# Designing a minibinder against a NERD domain-containing protein

The target was a NERD domain-containing protein from Psychromonas sp. Urea-02u-13.

Target sequence: MIIKDAFIEMQSRYLKILNNYYPAHESTGFTERNLTNNFVASMEKIIGNNCISWFEAPITDKESLHVDAIIFDLSSKTLFIIEAKRLKSVSNLGSVRDDIVRMHTKNYISKLEDELIDIQINKRFAIVLADVWTENDATKNIYKNWPKCIAGEDFYYSDKLGFESVNRENEWKRKYNILIAVDEIKI

Starting binder sequence: GLAEEASRMDRLQLKVLDMALYGALFGVQNDKSMSPEDKARQVSALESAIAIVEAQQRITAAEEERRRQ

Modelled complex:
Amino acid sequence: MIIKDAFIEMQSRYLKILNNYYPAHESTGFTERNLTNNFVASMEKIIGNNCISWFEAPITDKESLHVDAIIFDLSSKTLFIIEAKRLKSVSNLGSVRDDIVRMHTKNYISKLEDELIDIQINKRFAIVLADVWTENDATKNIYKNWPKCIAGEDFYYSDKLGFESVNRENEWKRKYNILIAVDEIKI
Amino acid sequence: GLAEEASRMDRLQLKVLDMALYGALFGVQNDKSMSPEDKARQVSALESAIAIVEAQQRITAAEEERRRQ
């Protein structure tokens, strides 16, 4: 499955970062944009040249309302809608649920599709990306219970990947984990 | 009751309710200030509510699949 293969590739990209580069102090330095960027790059690698992607894609005429990214596979005519969140506490799970609701809202989706010129869309996926540093009981429980800390068993795909293979000198970074939950949007 | 309310919901409303119930369940399970007896009671109630909502989700999904065919 393309999404699963991309998530595994995203892990490989993050392992290189964790072993060779860390642009921030402690756990506060990673950004939602890096989650989005590394996943989109992984999807493009797997799909190949016949796709388009756009970061901060507008979804209405309202200036402030964007999704973190879209990918459209031109061969399969599949739209991927991507939102990323950093999970520092239980309260961040509410924001994840809000993103899922928005991605399933008909007016939200139709406005994204209006920007695709003369393209039929066969399938639509809502993708939530997240990361978590398992530094305390709350964040450990988020990781342990993912995706059930958000919703039940109705996800099309969900997964979590850690970084146990990180180099010894970087072993404190083993607390970092990436998470994914995917729904097929049926209109 | 909940089963009656759920039967009147569309697919998105059911998804919202399902997510809210799992959020509450996760919150109760992680609430260190709650007595074990209160926690067990609320977990049981939430699991029962989830079962009702997910049963309706399956009914609604089956109805939508039939209409597409």
């Amino acid at each position: 499955m393309i999404i699963k293969d991309a998530f595994i590739e995203m892990q490989s990209r993050y392992l290189k970062i964790l072993n060779n580069y860390y642009p921030a102090h402690e756990s506060t330095g990673f950004t939602e944009r890096n989650l989005t960027n590394n996943f989109v790059a992984s999807m493009e690698k797997i799909i190949g040249n016949n796709c388009i992607s756009w970061f901060e894609a507008p979804i209405t005429d309202k200036e402030s309302l964007h999704v973190d990214a879209i990918i459209f596979d031109l061969s399969s005519k599949t739209l991927f809608i991507i939102e990323a969140k950093r999970l520092k506490s239980v309260s961040n799970l509410g924001s994840v649920r809000d993103d899922i609701v928005r991605m399933h809202t008909k007016n939200y989706i139709s406005k994204l599709e209006d920007e695709l010129i003369d393209i039929q869309i066969n399938k639509r996926f809502a993708i939530v990306l997240a990361d978590v540093w398992t530094e305390n009981d709350a964040t450990k429980n988020i990781y342990k219970n993912w995706p059930k800390c958000i919703a039940g068993e109705d996800f099309y795909y969900s997964d979590k990947l850690g970084f146990e293979s990180v180099n010894r000198e970087n072993e404190w970074k083993r607390k970092y984990n990436i998470l994914i939950a995917v729904d097929e949007i049926k209109i | 009751g909940l089963a009656e309310e759920a039967s009147r919901m569309d697919r998105l409303q059911l998804k919202v309710l399902d997510m809210a119930l799992y959020g509450a369940l996760f919150g109760v399970q992680n609430d260190k200030s709650m007595s074990p007896e209160d926690k067990a009671r609320q977990v049981s109630a939430l699991e029962s509510a989830i079962a009702i909502v997910e049963a309706q989700q399956r009914i609604t999904a089956a109805e939508e699949e039939r209409r597409r065919q």

All structures and binding outcomes here were predicted computationally, and none was measured.

## The third helix and the aromatic contact

The first design carried Q57L, in the binder's third helix, where Gln57 had only grazed the target's Asp154. The mutation was predicted to hurt binding relative to the incumbent, the best design so far, here the starting sequence. The binder could no longer be placed reliably, which so faint a contact did not explain.

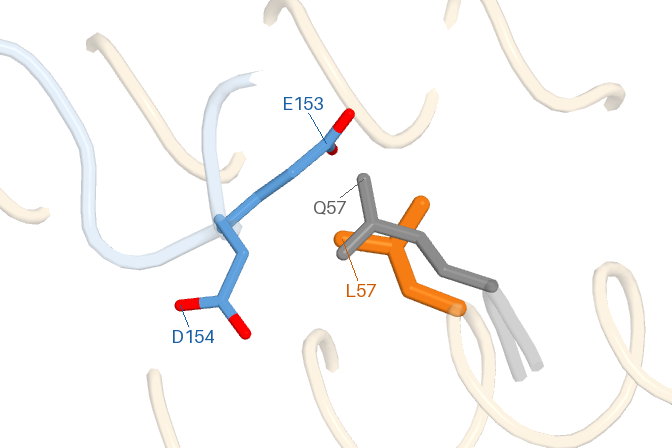
Q57L near the target's Glu153 and Asp154, with the old side chain gray, the new one orange and target residues blue. The close-ups each come from a single predicted structure, whose polar contacts are dashed; some don't hold up in repeat predictions, and the text doesn't count them.

Further along that helix, R68L replaced an arginine lying near the target's Lys186, another positive charge. With leucine in place, predicted binding was about the same as the incumbent's. Leu68 made no lasting contact, and any repulsion it relieved had probably been minor.

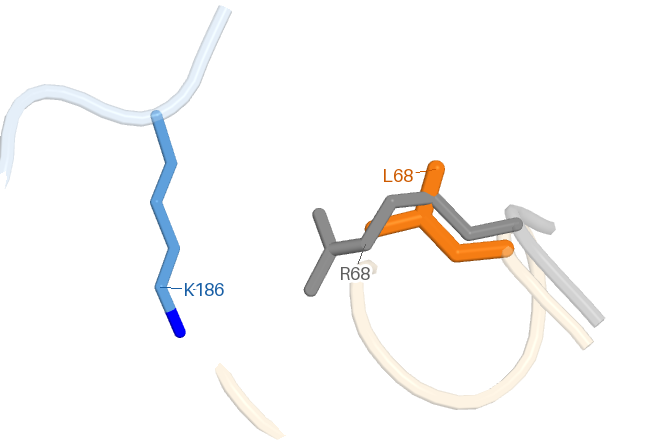
R68L beside the target's Lys186.

F26N+R68E reversed that charge and also replaced Phe26, which reached from the binder's second helix into a largely hydrophobic pocket formed by the target's Val90, Leu93, Asn141, Ile142, Asn145 and Cys149. The pair was expected to make a looser binder. No dependable pose emerged. Losing the ring was a plausible cause, though this design could not separate the mutations.

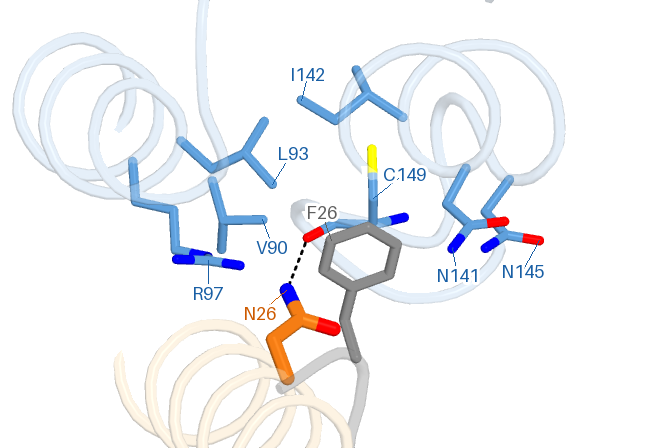
F26N among the target's Val90, Leu93, Ile142 and Cys149.

## Along the second helix and the following loop

In D18K+N30H, both mutations fell on the second helix. Asp18 had hydrogen-bonded to the target's Gly152 backbone while sitting near the similarly charged Asp154, and Asn30 had leaned on and hydrogen-bonded to the target's Asn141. Together the mutations were predicted to help binding, and this design became the incumbent.

Lys18 lay against the target's Ala151 and formed a salt bridge with Asp154, while His30 preserved both interactions with Asn141. Turning repulsion into attraction was an appealing explanation, but neither mutation was tried alone.

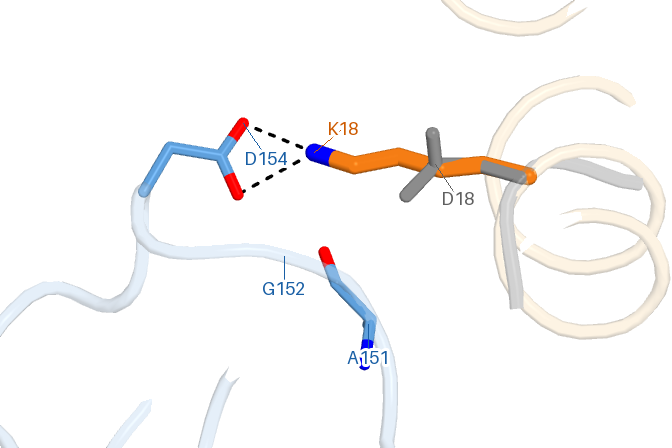
D18K beside the target's Ala151, Gly152 and Asp154.

F26N was then made by itself, replacing the ring in the target's pocket between Leu93 and Ile142. With asparagine in place, modelled binding was far weaker than the incumbent's. Of the pocket residues, Asn26 reached only Val90. A short, polar amide presumably left the hydrophobic surface uncovered and paid a price for shedding water.

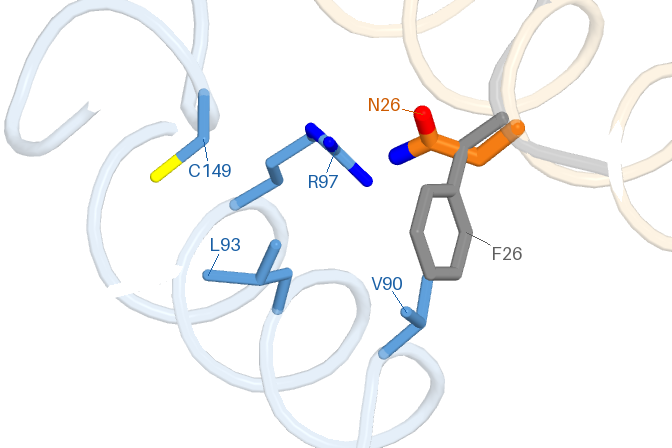
F26N near the target's Val90, Leu93, Arg97 and Cys149, with the old binder laid onto the new pose.

K18Y put a neutral aromatic group where the binder's lysine had met the target's Ala151 and Asp154. It was expected to make a much looser binder than the incumbent. The complex had no trustworthy arrangement. Tyrosine could not form the salt bridge, and its rigid ring may have fitted poorly against this target loop.

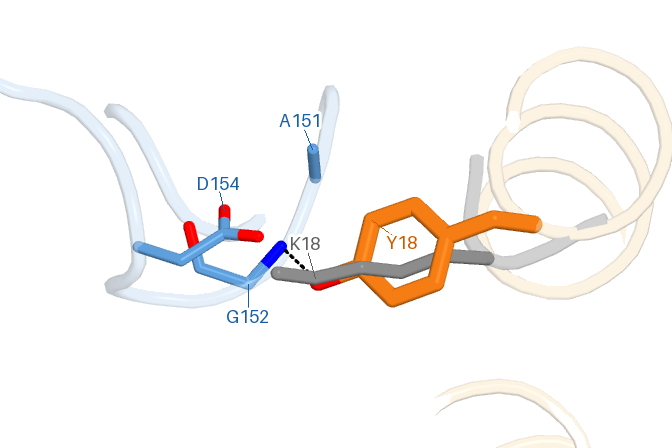
K18Y next to the target's Ala151, Gly152 and Asp154.

K18E instead reversed the charge of the lysine paired with the target's Asp154. This was predicted to hurt binding severely, and again the pose was unresolved. Repulsion from the target's Glu153 and Asp154 was a reasonable suspicion. It was probably not the whole story, since the starting binder had docked with the shorter aspartate here.

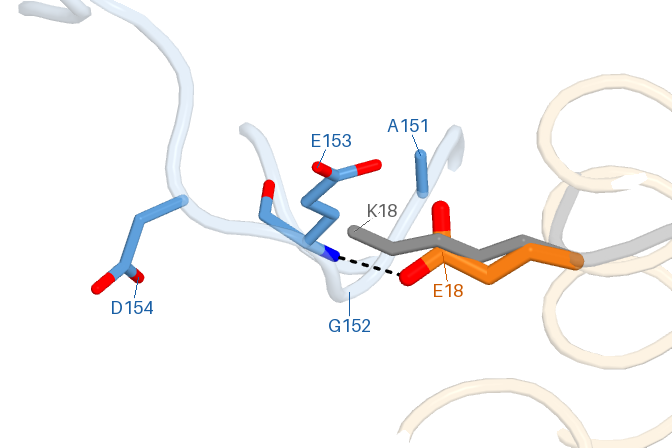
K18E facing the target's Ala151, Gly152, Glu153 and Asp154.

In the loop after the second helix, K32R replaced a lysine that formed a salt bridge with the target's Asp137. With arginine there, computed binding roughly matched that of the incumbent, which was retained. Arg32 made the same bridge, suggesting that either positive side chain could serve at this edge of the interface.

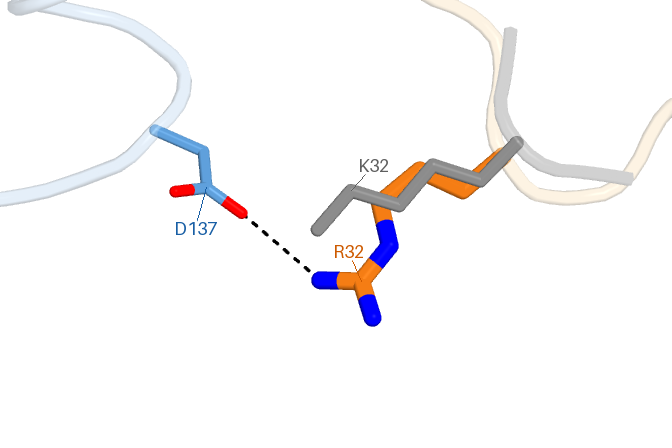
K32R with the target's Asp137.

F26L+R68K changed the binder's pocket-filling phenylalanine and an arginine that now only brushed the target's Lys186. The combination was expected to give a looser binder than the incumbent. The binder docked differently, with Leu26 just skimming the target's Gly94 and Arg97 and Lys68 finding no consistent partner. Position 68 had tolerated leucine earlier, so suspicion fell on Leu26, hydrophobic but perhaps too small or wrongly shaped for the pocket.

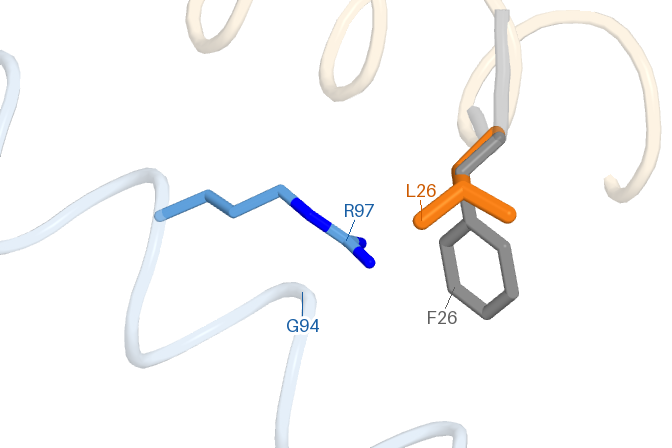
F26L near the target's Gly94 and Arg97, with the old binder laid onto the new pose.

## The middle of the interface

M19E altered the center of the second helix, where Met19 had nestled against the target's Arg97, Ile100 and Ala151. The prediction was that it hurt binding badly, and no reliable complex was obtained. Arg97 might have seemed a natural partner for glutamate, but arginine also has a hydrocarbon stem. With Ile100 and Ala151, that stem probably offered a greasy surface where a charge was costly to bury.

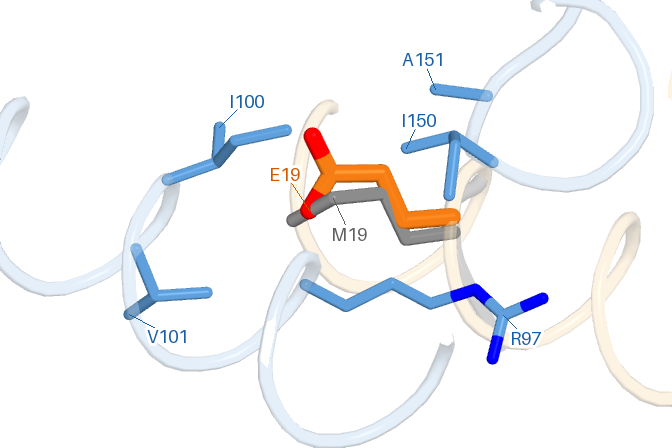
M19E among the target's Arg97, Ile100, Val101 and Ala151, with the variant laid onto the earlier design's pose.

K18H+M19R replaced that same methionine along with the lysine bridging to the target's Asp154. With both in place, predicted binding was far weaker than the incumbent's, and the binder's position was uncertain. Histidine, usually neutral, would be a poor salt-bridge partner, while Arg19 would bring positive charge toward the target's Arg97. Either could have been responsible.

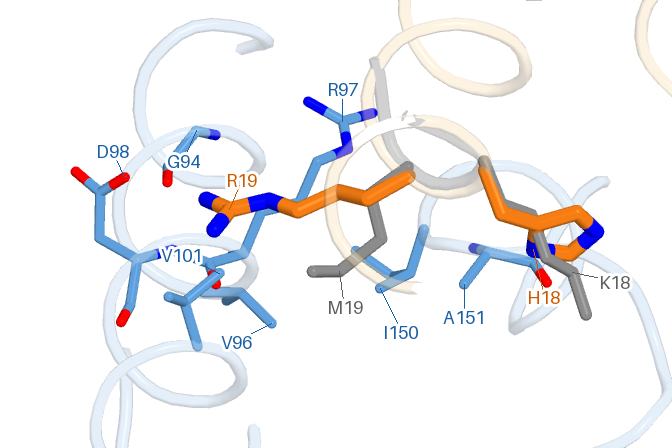
M19R, made together with K18H, near the target's Arg97, Val101 and Ala151, with the variant laid onto the earlier design's pose.

## The two ends of the second helix's binding face

R11W lay early in the second helix, where Arg11 had rested against the target's Lys186. It was expected to make a tighter binder and was carried forward in the new incumbent. Trp11 settled against the target's His104, and the binder's Leu12 regained an earlier contact with that histidine. A broad aromatic ring probably suited this surface, and removing a positive charge near Lys186 may also have helped.

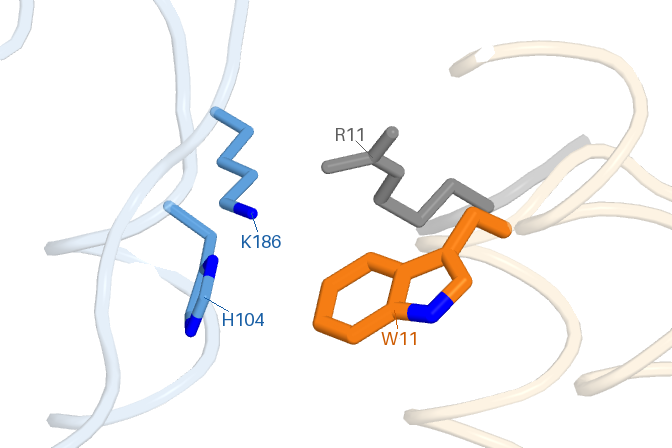
R11W with the target's His104 and Lys186.

V16A+F26Y shortened the binder's Val16, which had touched the target's Val101, and added a hydroxyl to the ring in the pocket. These mutations were predicted to hurt binding greatly. Ala16 scarcely reached Val101. Tyr26 stayed in the pocket and hydrogen-bonded to the target's backbone at Ala138 and Ile142, so new hydrogen bonds were no guarantee of improvement. Lost packing at position 16, an awkwardly buried hydroxyl, or both could have been to blame.

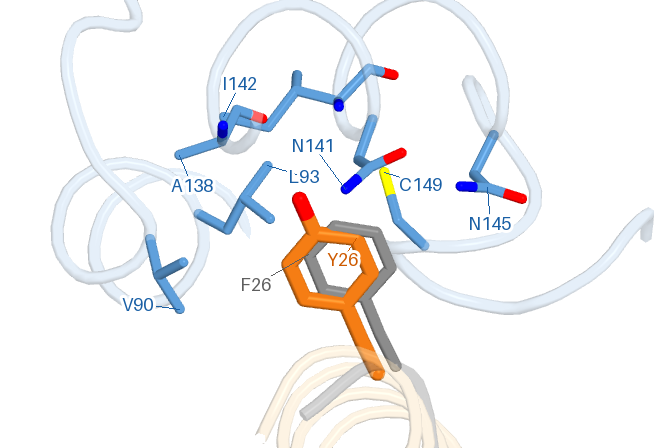
F26Y among the target's Val90, Leu93, Ala138, Ile142 and Cys149.

## The central turns and the neighboring pocket

K15R kept the positive charge of the binder's Lys15, which had formed a salt bridge with the target's Asp183. With arginine in place, modelled binding was far weaker than the incumbent's. Arg15 bridged to both Asp183 and Asp154, while the binder's Lys18 stopped packing against Asp154. The contacts gave no clear explanation, although the bulky charged group may have crowded its neighbor or been costly to strip of water.

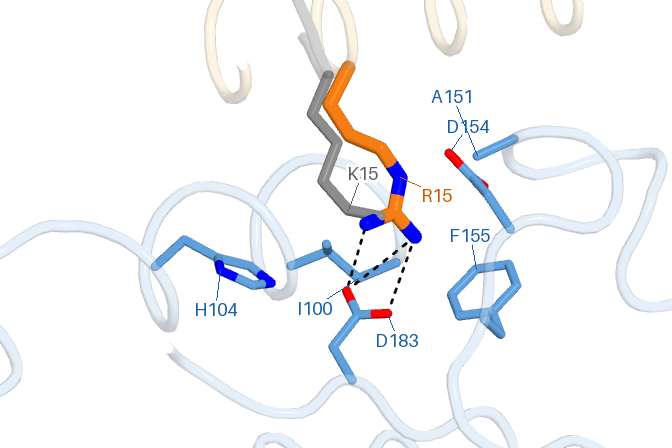
R15, introduced by K15R, near the target's Ile100, His104, Asp154 and Asp183.

Y22Q replaced a ring on the second helix that had lain across the target's Lys148, Ala151 and Gly152. It was expected to make a much looser binder, and no convincing pose remained. Small residues such as alanine and glycine leave backbone exposed for a flat ring to cover, which a flexible, polar glutamine would probably do poorly.

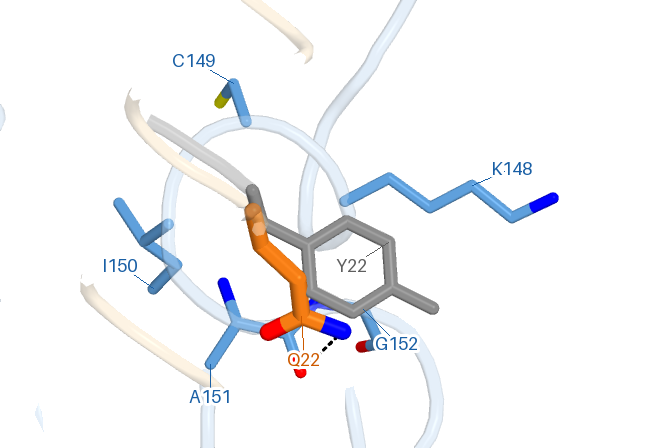
Y22Q over the target's Lys148, Ala151 and Gly152.

K15L swapped the lysine paired with the target's Asp183 for a hydrophobic side chain. The mutation was predicted to help binding, and the design became the incumbent. Leu15 only lightly touched the target's Ile100, His104 and Ala151, while the binder's Met19 gained contact with Val101.

The salt bridge to Asp183 was gone, and so was the one between the binder's Lys18 and the target's Asp154, so neither appeared essential. Taken with K15R, this suggested that position 15 faced a fairly nonpolar patch, better served by a compact neutral residue than by a long charged one.

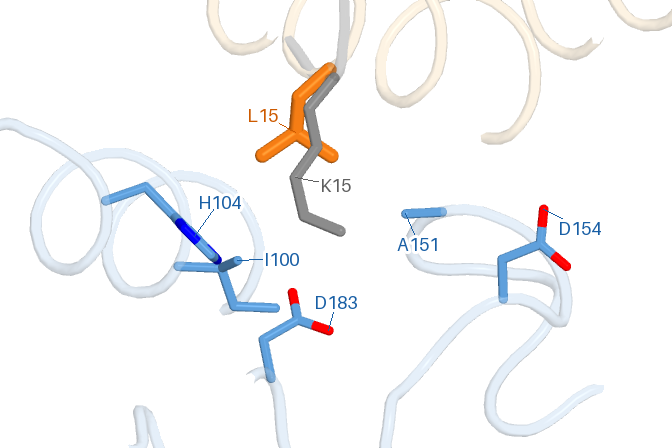
K15L near the target's Ile100, His104, Ala151 and Asp183.

K18R+F26W enlarged both the binder's lysine resting on the target's Ala151 and its phenylalanine in the pocket. With these in place, computed binding was far weaker than the incumbent's. Arg18 hydrogen-bonded to the Ala151 backbone, and Trp26 touched the same pocket residues as before. However, the binder lost contacts from Met19 to Val101, Tyr22 to Lys148 and Lys32 to Asp137. Extra bulk may have displaced the helix, but neither mutation could be singled out.

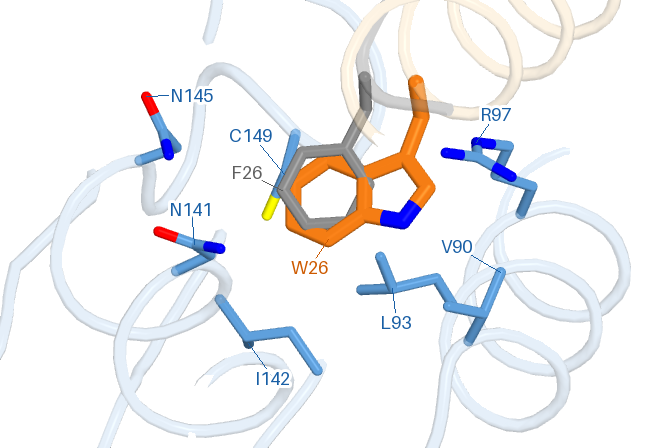
F26W among the target's Val90, Leu93, Asn141, Ile142 and Cys149.

## The whole interface

The best design carried R11W+K15L+D18K+N30H. It had a confidently modelled interface and was predicted to bind far better than the starting design.

Final binder sequence: GLAEEASRMDWLQLLVLKMALYGALFGVQHDKSMSPEDKARQVSALESAIAIVEAQQRITAAEEERRRQ

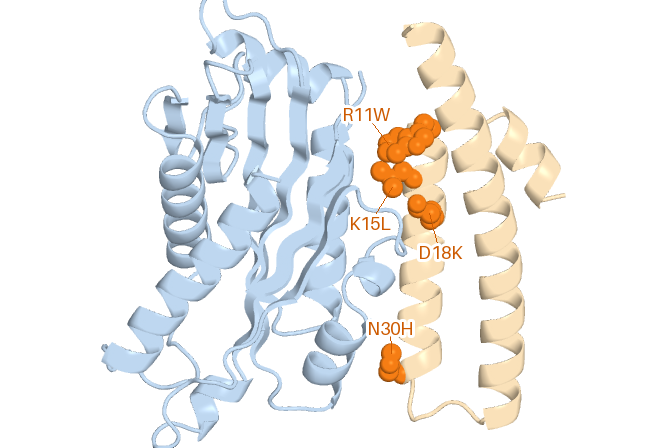
The final complex, with the target pale blue, the binder pale orange and the side chains that differ from the start as orange spheres.

The predictions favored a largely hydrophobic stripe along the binder's second helix. Phe26 filled the target's pocket around Val90, Leu93, Ile142 and Cys149, Tyr22 covered Lys148, Ala151 and Gly152, and Met19 lay against Arg97, Ile100, Val101 and Ala151. Trp11, Leu12 and Val16 extended the stripe over the target's His104 and Val101, with Leu15 preferred to lysine or arginine.

Around this stripe, the predictions supported lysine at binder position 18, either lysine or arginine at 32 opposite the target's Asp137, and His30 against its Asn141, though the histidine's own contribution was unknown. Position 68 seemed to matter little.

They argued against charge at binder position 19, polar amides in place of the rings at 22 and 26, arginine at 15, tyrosine or glutamate at 18, and leucine at 57. Every design that replaced Phe26 was predicted to bind more weakly, although only asparagine was tried alone. Overall, the models favored well-fitted nonpolar and aromatic side chains over additional salt bridges or hydrogen bonds.